Scientist: The binder covers a patch of the Erysipelotrichales protein AbiQ made of two helical stretches, the loop between them and a second loop from earlier in the chain.

The target sequence is MHDYEIKKLSEQFYKDYPHDQYQEILTKDGRSYDVVLFEIDYLADYYVCVPFRTEMKHNNGYKFKFSDRSKKHQSGLDFSKLVIVSKDDYIGESSTIDIDEYKEFEKQEDYIHNNLEKYIYGYVEHVNGHMPLHIKQFERKYKYSTLKYFHKELGIIIKR

The starting design, a 91-residue minibinder, is GEKKYTLDELKELAPELIREFKKEVEGITDDEEEIQLISKYYSLYYEKAENSGFNDGDELTEYNLALIELLDAYKLIMLPYIKAVRKRQAQ

Backbone model:
Amino acid sequence: MHDYEIKKLSEQFYKDYPHDQYQEILTKDGRSYDVVLFEIDYLADYYVCVPFRTEMKHNNGYKFKFSDRSKKHQSGLDFSKLVIVSKDDYIGESSTIDIDEYKEFEKQEDYIHNNLEKYIYGYVEHVNGHMPLHIKQFERKYKYSTLKYFHKELGIIIKR
Amino acid sequence: GEKKYTLDELKELAPELIREFKKEVEGITDDEEEIQLISKYYSLYYEKAENSGFNDGDELTEYNLALIELLDAYKLIMLPYIKAVRKRQAQ
């Protein structure tokens, strides 16, 4: 049993991660998106914050499927737009989402968490050279992902 | 050595390589050696799939999409093994 926190990222987050430098990070009219805070064992000092969105026209996430409205709007959790923040930083006000989507999220929690971990570590092991992807696989999953901005948090060391 | 595999043959190859990996990993106690073995068995499958008709063109054929799905499935099977090593190293 897990209590999931749905939050907004703070104004300070967007000051430190401005869109002109971090183009893949979602913004909306100067407002933050609603995010779910995930804790991942190998990233104990961080939250992995995954935004809820509509019009998710790709499969790098979890698309809500229990209601016809969620499917019509292509609503889901977008793994490709995650951010990784220190637990003491950048977390703002509590937020809420649609009740049908919250209920679906609770029911699918373990599935979503496991797939988020696979998405993140699929990237990490590619960049580390241990499990490289074909360039077309990498592009489909990661070309427009935010993961490139969080190499420090992910423990990725680029050797020269 | 340079056999071209059909999609069905690649589907059969994956569990075969995983069985061989599991036998070989039993003798390994060093974490870095285990990571290299995992990488080896990942690369063996990847090489066979790539040599069987995967190309670098901008357009993906239906065959290329099927190969990508097989490679994704294999990576998802192998990824937990390397995550387990990483978890031990973090302790």
């Amino acid at each position: 049993m897990h209590d999931y926190e749905i939050k907004k990222l703070s104004e300070q987050f967007y000051k430190d991660y401005p869109h002109d430098q971090y183009q893949e990070i979602l913004t909306k009219d100067g407002r933050s998106y609603d995010v779910v805070l995930f804790e991942i064992d190998y990233l104990a000092d961080y939250y992995v914050c995954v935004p809820f969105r509509t019009e998710m026209k790709h499969n790098n996430g979890y698309k809500f499927k229990f209601s016809d409205r969620s499917k019509k709007h292509q609503s889901g959790l977008d793994f490709s737009k995650l951010v990784i923040v220190s637990k003491d930083d950048y977390i703002g006000e509590s937020s809420t989402i649609d009740i049908d989507e919250y209920k679906e999220f609770e029911k699918q929690e373990d599935y979503i968490h496991n797939n988020l971990e696979k998405y993140i570590y699929g990237y990490v092991e590619h960049v580390n050279g241990h499990m490289p992807l074909h360039i077309k696989q990498f592009e489909r999953k990661y070309k427009y992902s935010t993961l490139k901005y969080f190499h420090k948090e992910l423990g990725i060391i680029i050797k020269r | 050595g340079e056999k071209k595999y059909t999609l069905d043959e690649l589907k059969e190859l994956a569990p075969e390589l995983i069985r061989e990996f599991k036998k070989e990993v039993e003798g390994i106690t060093d974490d870095e050696e285990e990571i290299q073995l995992i990488s080896k068995y990942y690369s063996l499958y990847y090489e066979k799939a790539e040599n069987s008709g995967f190309n670098d063109g901008d357009e993906l054929t239906e065959y290329n999409l099927a190969l990508i799905e097989l490679l994704d499935a294999y990576k998802l099977i192998m990824l937990p093994y390397i995550k387990a090593v990483r978890k031990r190293q973090a302790q």

How do they meet?

Colleague: Binder helix 2 lies along the target loop from H130 to H134, and a binder loop reaches target K136. Helix 3 runs from target Q137 past K118 and E125 to D41. All structures and outcomes here are computed rather than measured, so real binding may differ. Each variant is compared with the reference, the best design so far.

Scientist: Binder Y42 rests against target M131 and P132 and hydrogen bonds to the P132 backbone. What does Y42F do?

Colleague: It is predicted to bind more weakly, with no reliable placement on the target. Phenylalanine keeps the ring but lacks the hydroxyl, so the missing hydrogen bond is the likely cost.

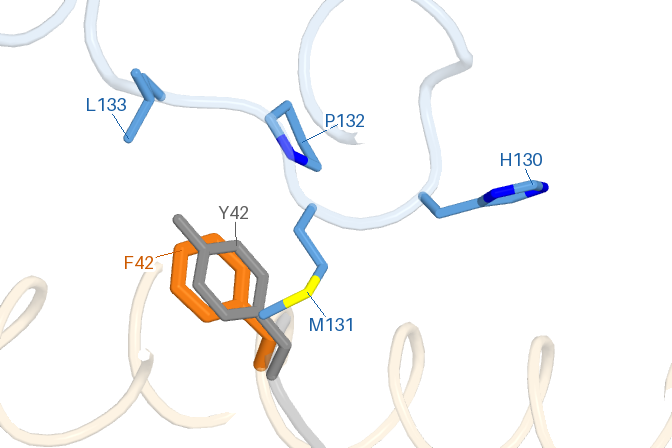
Y42F overlaid on the reference pose, with the old side chain gray, the new one orange and target H130 to L133 blue. Dashes in these pictures mark polar contacts in a single prediction; only those that persist from model to model count as bonds in the text.

Scientist: And L71E, where the binder's leucine touches target Q137?

Colleague: Predicted affinity decreases, and the pose is uncertain. A charged group may be costly where leucine offers nonpolar packing.

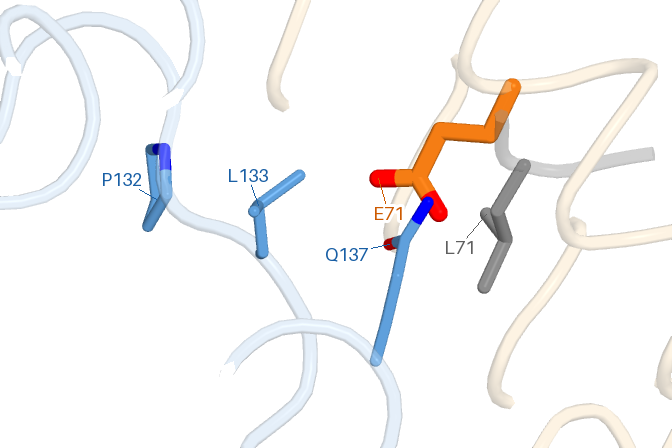
L71E beside target P132, L133 and Q137.

Scientist: Binder L79 sits among target K118, Y121, E125 and M131, while K87 forms a salt bridge with target D41 and touches target Y42. What about L79Q+K87E?

Colleague: The pair is predicted to impair binding severely, leaving no dependable pose. Glutamine may weaken hydrophobic packing and glutamate may repel D41, but their effects cannot be separated.

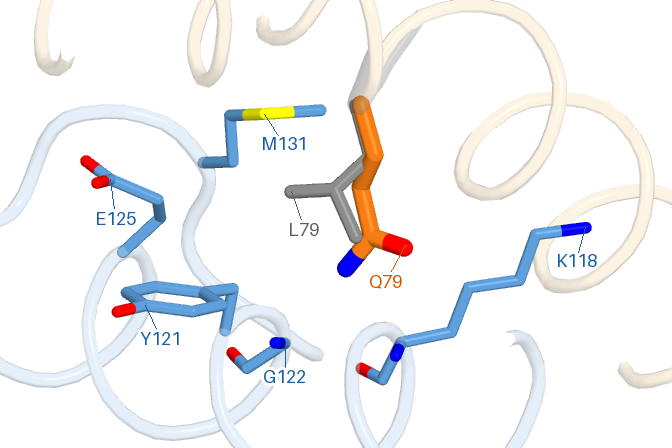
L79Q overlaid on the reference pose among target K118, Y121, E125 and M131.

Scientist: Binder D72 hydrogen bonds to target Q137. How does D72Q fare?

Colleague: Predicted affinity decreases sharply, and the new contacts are unclear. Glutamine is longer and neutral, so it may spoil the bond's geometry and lose attraction to nearby target R140 and K141.

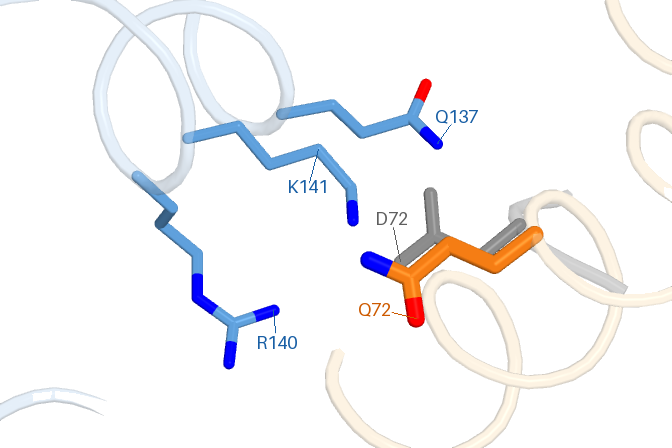
D72Q overlaid on the reference pose near target Q137, R140 and K141.

Scientist: I82R+K87L changes the binder's isoleucine against target E125 and H130, along with the lysine paired with target D41. What happens?

Colleague: It is predicted to destabilize the complex greatly, and no clear arrangement emerges. Leucine cannot keep the salt bridge, and arginine may fit poorly in isoleucine's space. Either could be responsible.

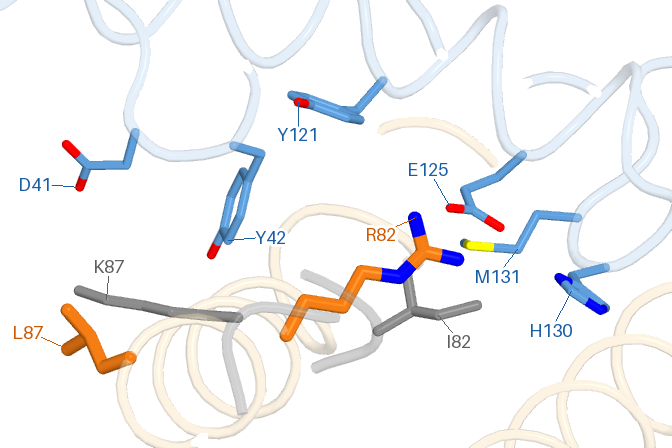
I82R+K87L overlaid on the reference pose with target D41, Y42, E125 and H130.

Scientist: Binder L76 lies against target K118. What does L76D do?

Colleague: This variant is predicted to bind much more tightly and becomes the reference, so D76 carries forward. The aspartate only grazes K118, and binder Y46 loses its hydrogen bond to the target H134 backbone, so the contacts alone don't explain the gain. A negative charge near the lysine plausibly suits this surface better than a hydrocarbon does.

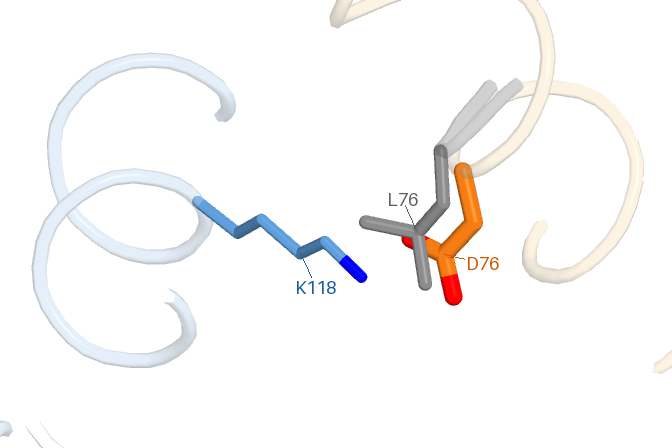
L76D beside target K118.

Scientist: Binder E50 touches target H134. What about E50Y?

Colleague: It is predicted to impair binding. Tyrosine still touches H134, so the contacts offer no clear cause, though glutamate's charge may be useful here.

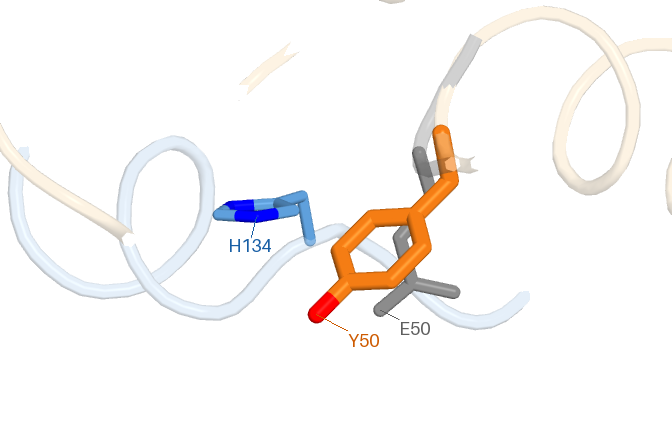
E50Y beside target H134.

Scientist: And E50V, at that same contact with H134?

Colleague: Predicted affinity decreases steeply, with no trustworthy pose. Valine also removes the charge, and its branching close to the backbone may additionally unsettle helix 2.

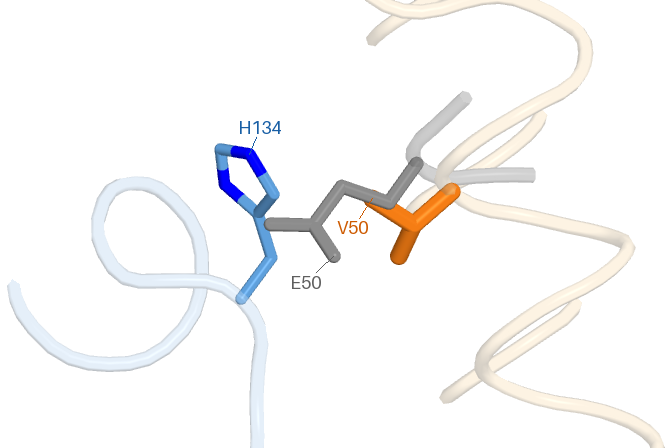
E50V next to target H134.

Scientist: How does L71F fare in place of the leucine against target Q137?

Colleague: It is predicted to bind far more weakly, and its placement is unresolved. Together with L71E, this suggests that the position needs leucine's size and shape as well as its nonpolar character.

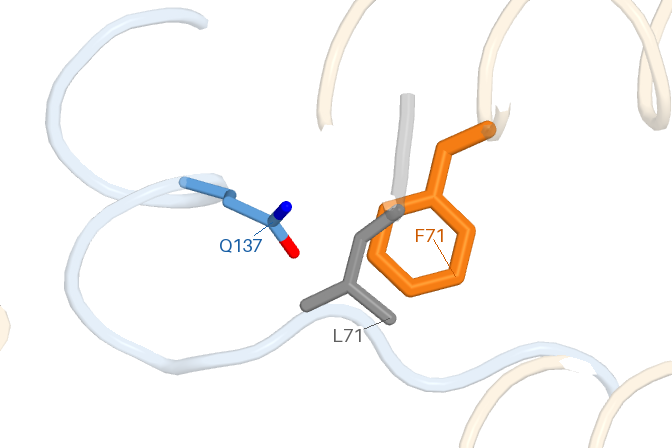
L71F beside target Q137.

Scientist: Binder I35 leans on target H130. What does I35Y do?

Colleague: The change is predicted to destabilize the complex strongly. No new contacts can be assigned, but the larger ring may crowd the target loop or disturb the binder's own packing.

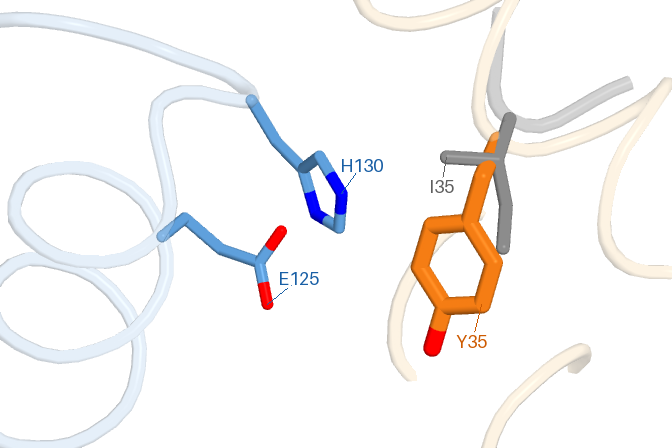
I35Y near target E125 and H130.

Scientist: What about D76W+L79V? Binder D76 grazes target K118, and L79 lies in the patch around target Y121 and M131.

Colleague: Much weaker binding is predicted, without a settled pose. Tryptophan trades the negative charge for bulk, while valine may be too short to fill leucine's place. The loss cannot be assigned to either alone.

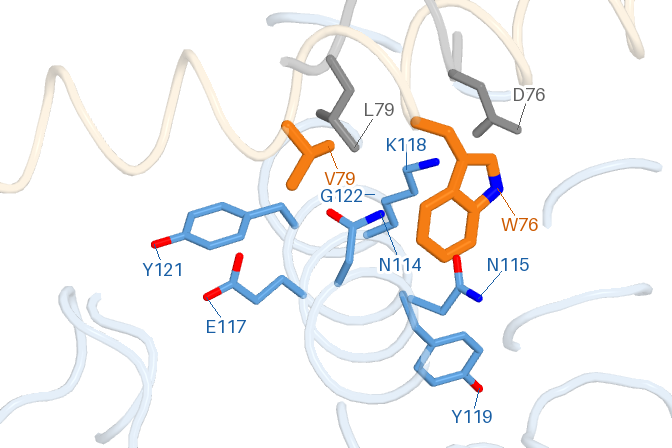
D76W+L79V overlaid on the reference pose near target E117, K118, Y121 and G122.

Scientist: Neither binder R19, in helix 1, nor N64, in helix 3, keeps steady contact with the target. What does R19K+N64D do?

Colleague: Predicted affinity increases, and both changes join L76D in the new reference. D64 lies against target K136 and forms a salt bridge with it, while the backbones of binder N55 and E59 gain hydrogen bonds to that lysine. K19 still has no steady contact. That makes N64D the likelier contributor, although no variant isolates it.

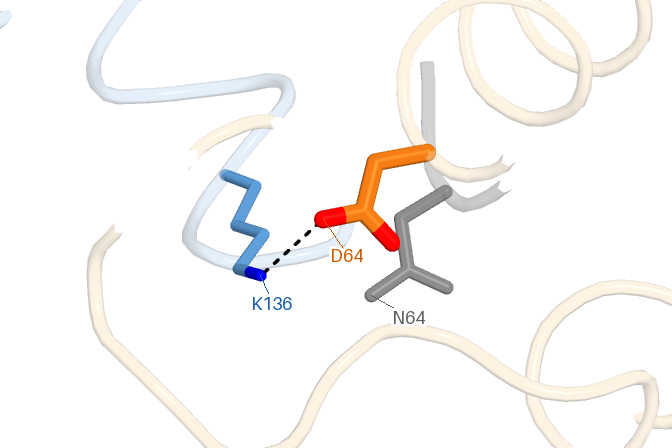
N64D beside target K136.

Scientist: Binder R86 has a salt bridge to target E125 and a hydrogen bond to target H130. And R86Y?

Colleague: Predicted affinity is about the same, so the reference keeps arginine. Tyrosine hydrogen bonds to E125 and rests against it and target Y42, while binder I82 gains contact with target M131. These contacts may offset the lost ones.

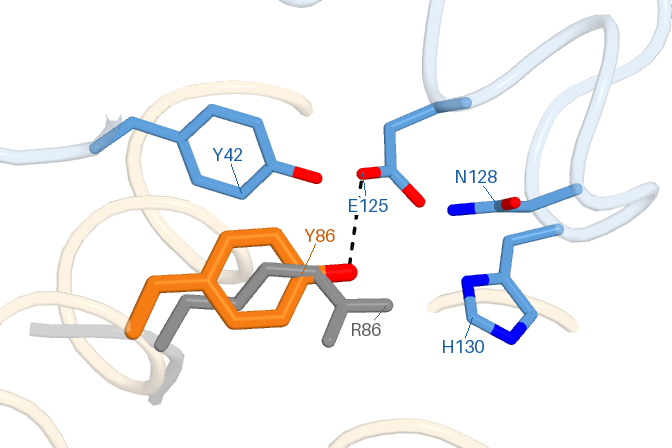
R86Y among target Y42, E125, N128 and H130.

Scientist: Binder Q36 only brushes target H130. What happens with Q36M?

Colleague: Predicted binding is essentially unchanged, and the reference stands. Methionine makes no lasting target contact, which suggests a peripheral position. Binder L60, K87 and A90 gain contacts with target R140, D41 and Y42 respectively, with no evident benefit.

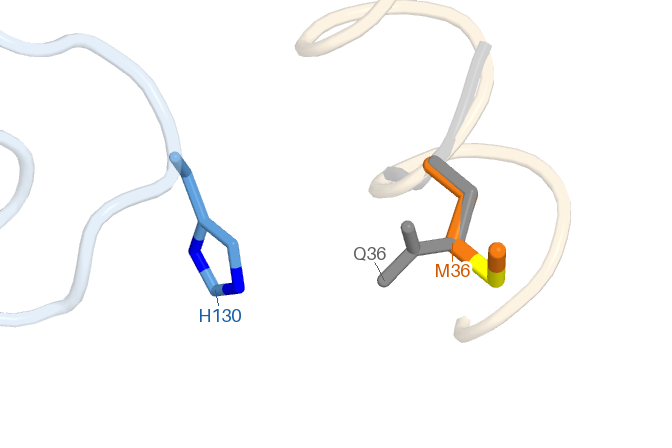
Q36M near target H130.

Scientist: Y42V+E50L changes the binder's tyrosine on target M131 and P132, and the glutamate that now just skims target H134. What is the result?

Colleague: The pair is predicted to impair binding greatly. V42 reaches M131 but loses P132 and the hydrogen bond, while L50 rests on H134. Binder Y46 shifts from H134 to target Q137, and at target K136, binder F54 gains contact while E59 loses its backbone bond. Other substitutions at each position are unfavorable singly, so both changes may contribute.

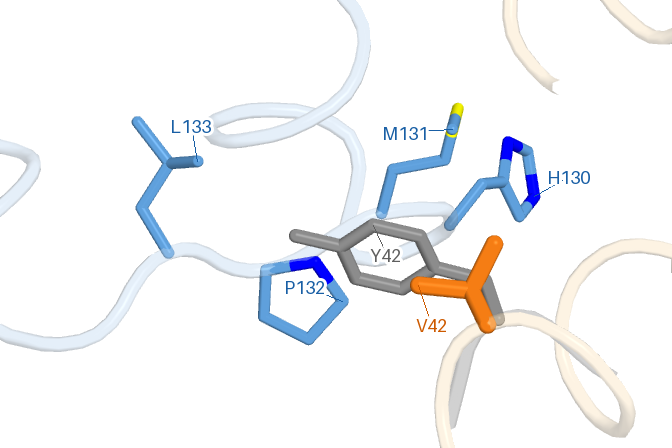
Y42V beside target H130 to L133.

Scientist: And Y42I+K87G, replacing that same tyrosine and the binder's lysine on target D41 and Y42?

Colleague: A large decrease in affinity is predicted. I42 keeps only M131, G87 has no steady partner, and binder I82 loses target H130. The binder probably gives up a hold on both target loops, and glycine may also loosen helix 3.

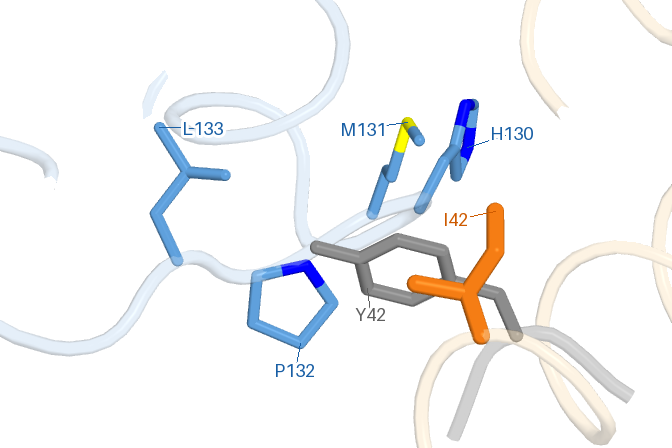
Y42I next to target H130 to L133.

Scientist: Binder N55 bonds through its backbone to target K136, and I82 sits against target E125 and H130. What about N55Q+I82N?

Colleague: This variant is predicted to bind much more weakly. Q55 keeps the backbone bond, but N82 only skims target Y121, E125 and M131. Binder I35 and S39 both lose H130, although R86 now lies against it and F54 and L79 gain contacts elsewhere. Disrupted packing around H130 is a plausible cause, but N55Q cannot be excluded.

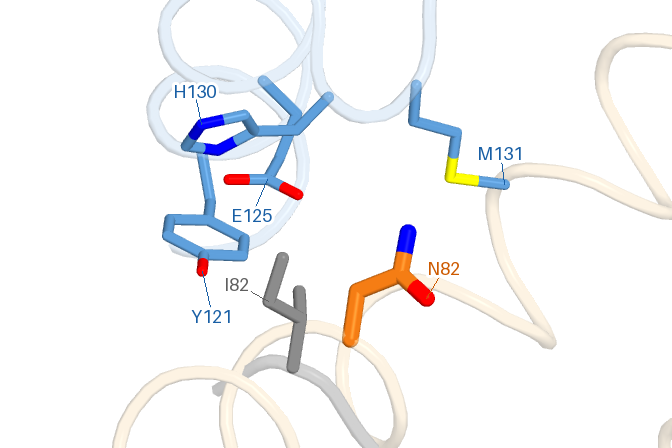
I82N among target Y121, E125, H130 and M131.

Scientist: Binder D64 pairs with target K136, and L71 touches target Q137. What does D64V+L71S do?

Colleague: It is predicted to destabilize the complex severely, and the pose is uncertain. Valine cannot form the salt bridge and serine offers little nonpolar surface, so either loss, or both, may matter.

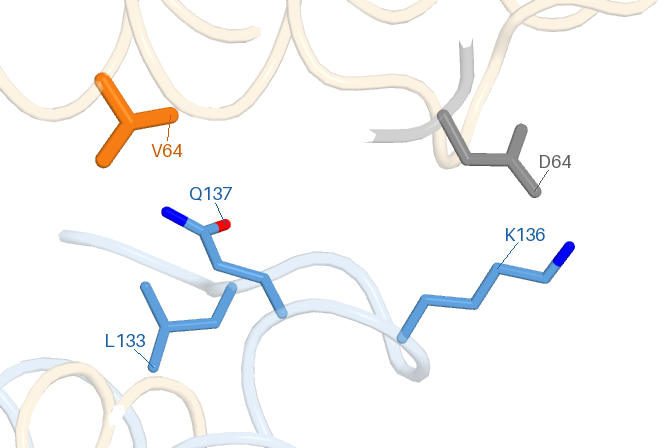
D64V overlaid on the reference pose near target L133, K136 and Q137.

Scientist: Which design ranks best overall?

Colleague: The one carrying R19K+N64D+L76D. It is predicted to bind far more tightly than the start, with a confidently modelled interface in which binder D64, D72 and D76 form salt bridges with target K136, K141 and K118 respectively.

Its sequence is GEKKYTLDELKELAPELIKEFKKEVEGITDDEEEIQLISKYYSLYYEKAENSGFNDGDELTEYDLALIELLDAYKDIMLPYIKAVRKRQAQ

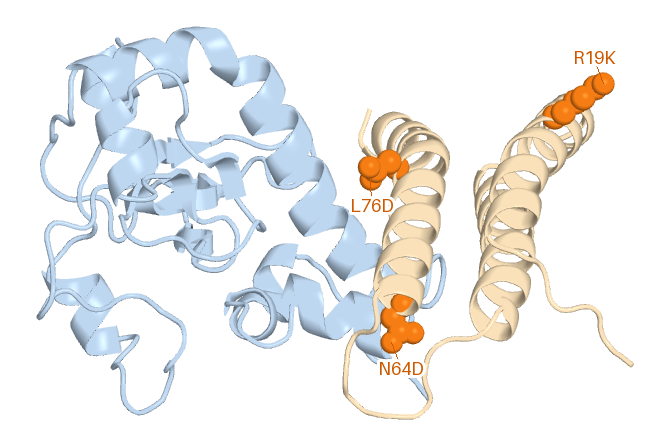
The whole final complex, with the target pale blue, the binder pale orange and the side chains changed by R19K+N64D+L76D as orange spheres.

Scientist: So what does this target want from a binder?

Colleague: The predictions favor matching charges along helix 3: aspartates at binder positions 64, 72 and 76 facing the target's lysines, then K83, R86 and K87 facing target E117, E125 and D41. Tyrosine serves about equally well at 86. They also favor closely fitting aliphatic side chains, with isoleucines at 35 and 82 against target H130 and leucines at 71 and 79.

In the preferred model, binder S39, Y42 and K75 hydrogen bond to the target loop's backbone, and the binder's own loop offers its backbone to target K136. Glutamate is preferred at 50, though its contacts don't show why.

The predictions argue against removing the binder's tyrosine hydroxyl at 42, putting aromatic rings at 35 or 71, placing an acid at 71 and neutralizing the acids at 50, 72 or 76. Polar residues at 79 or 82 and the loss of K87 also look unfavorable, though that evidence comes only from paired changes.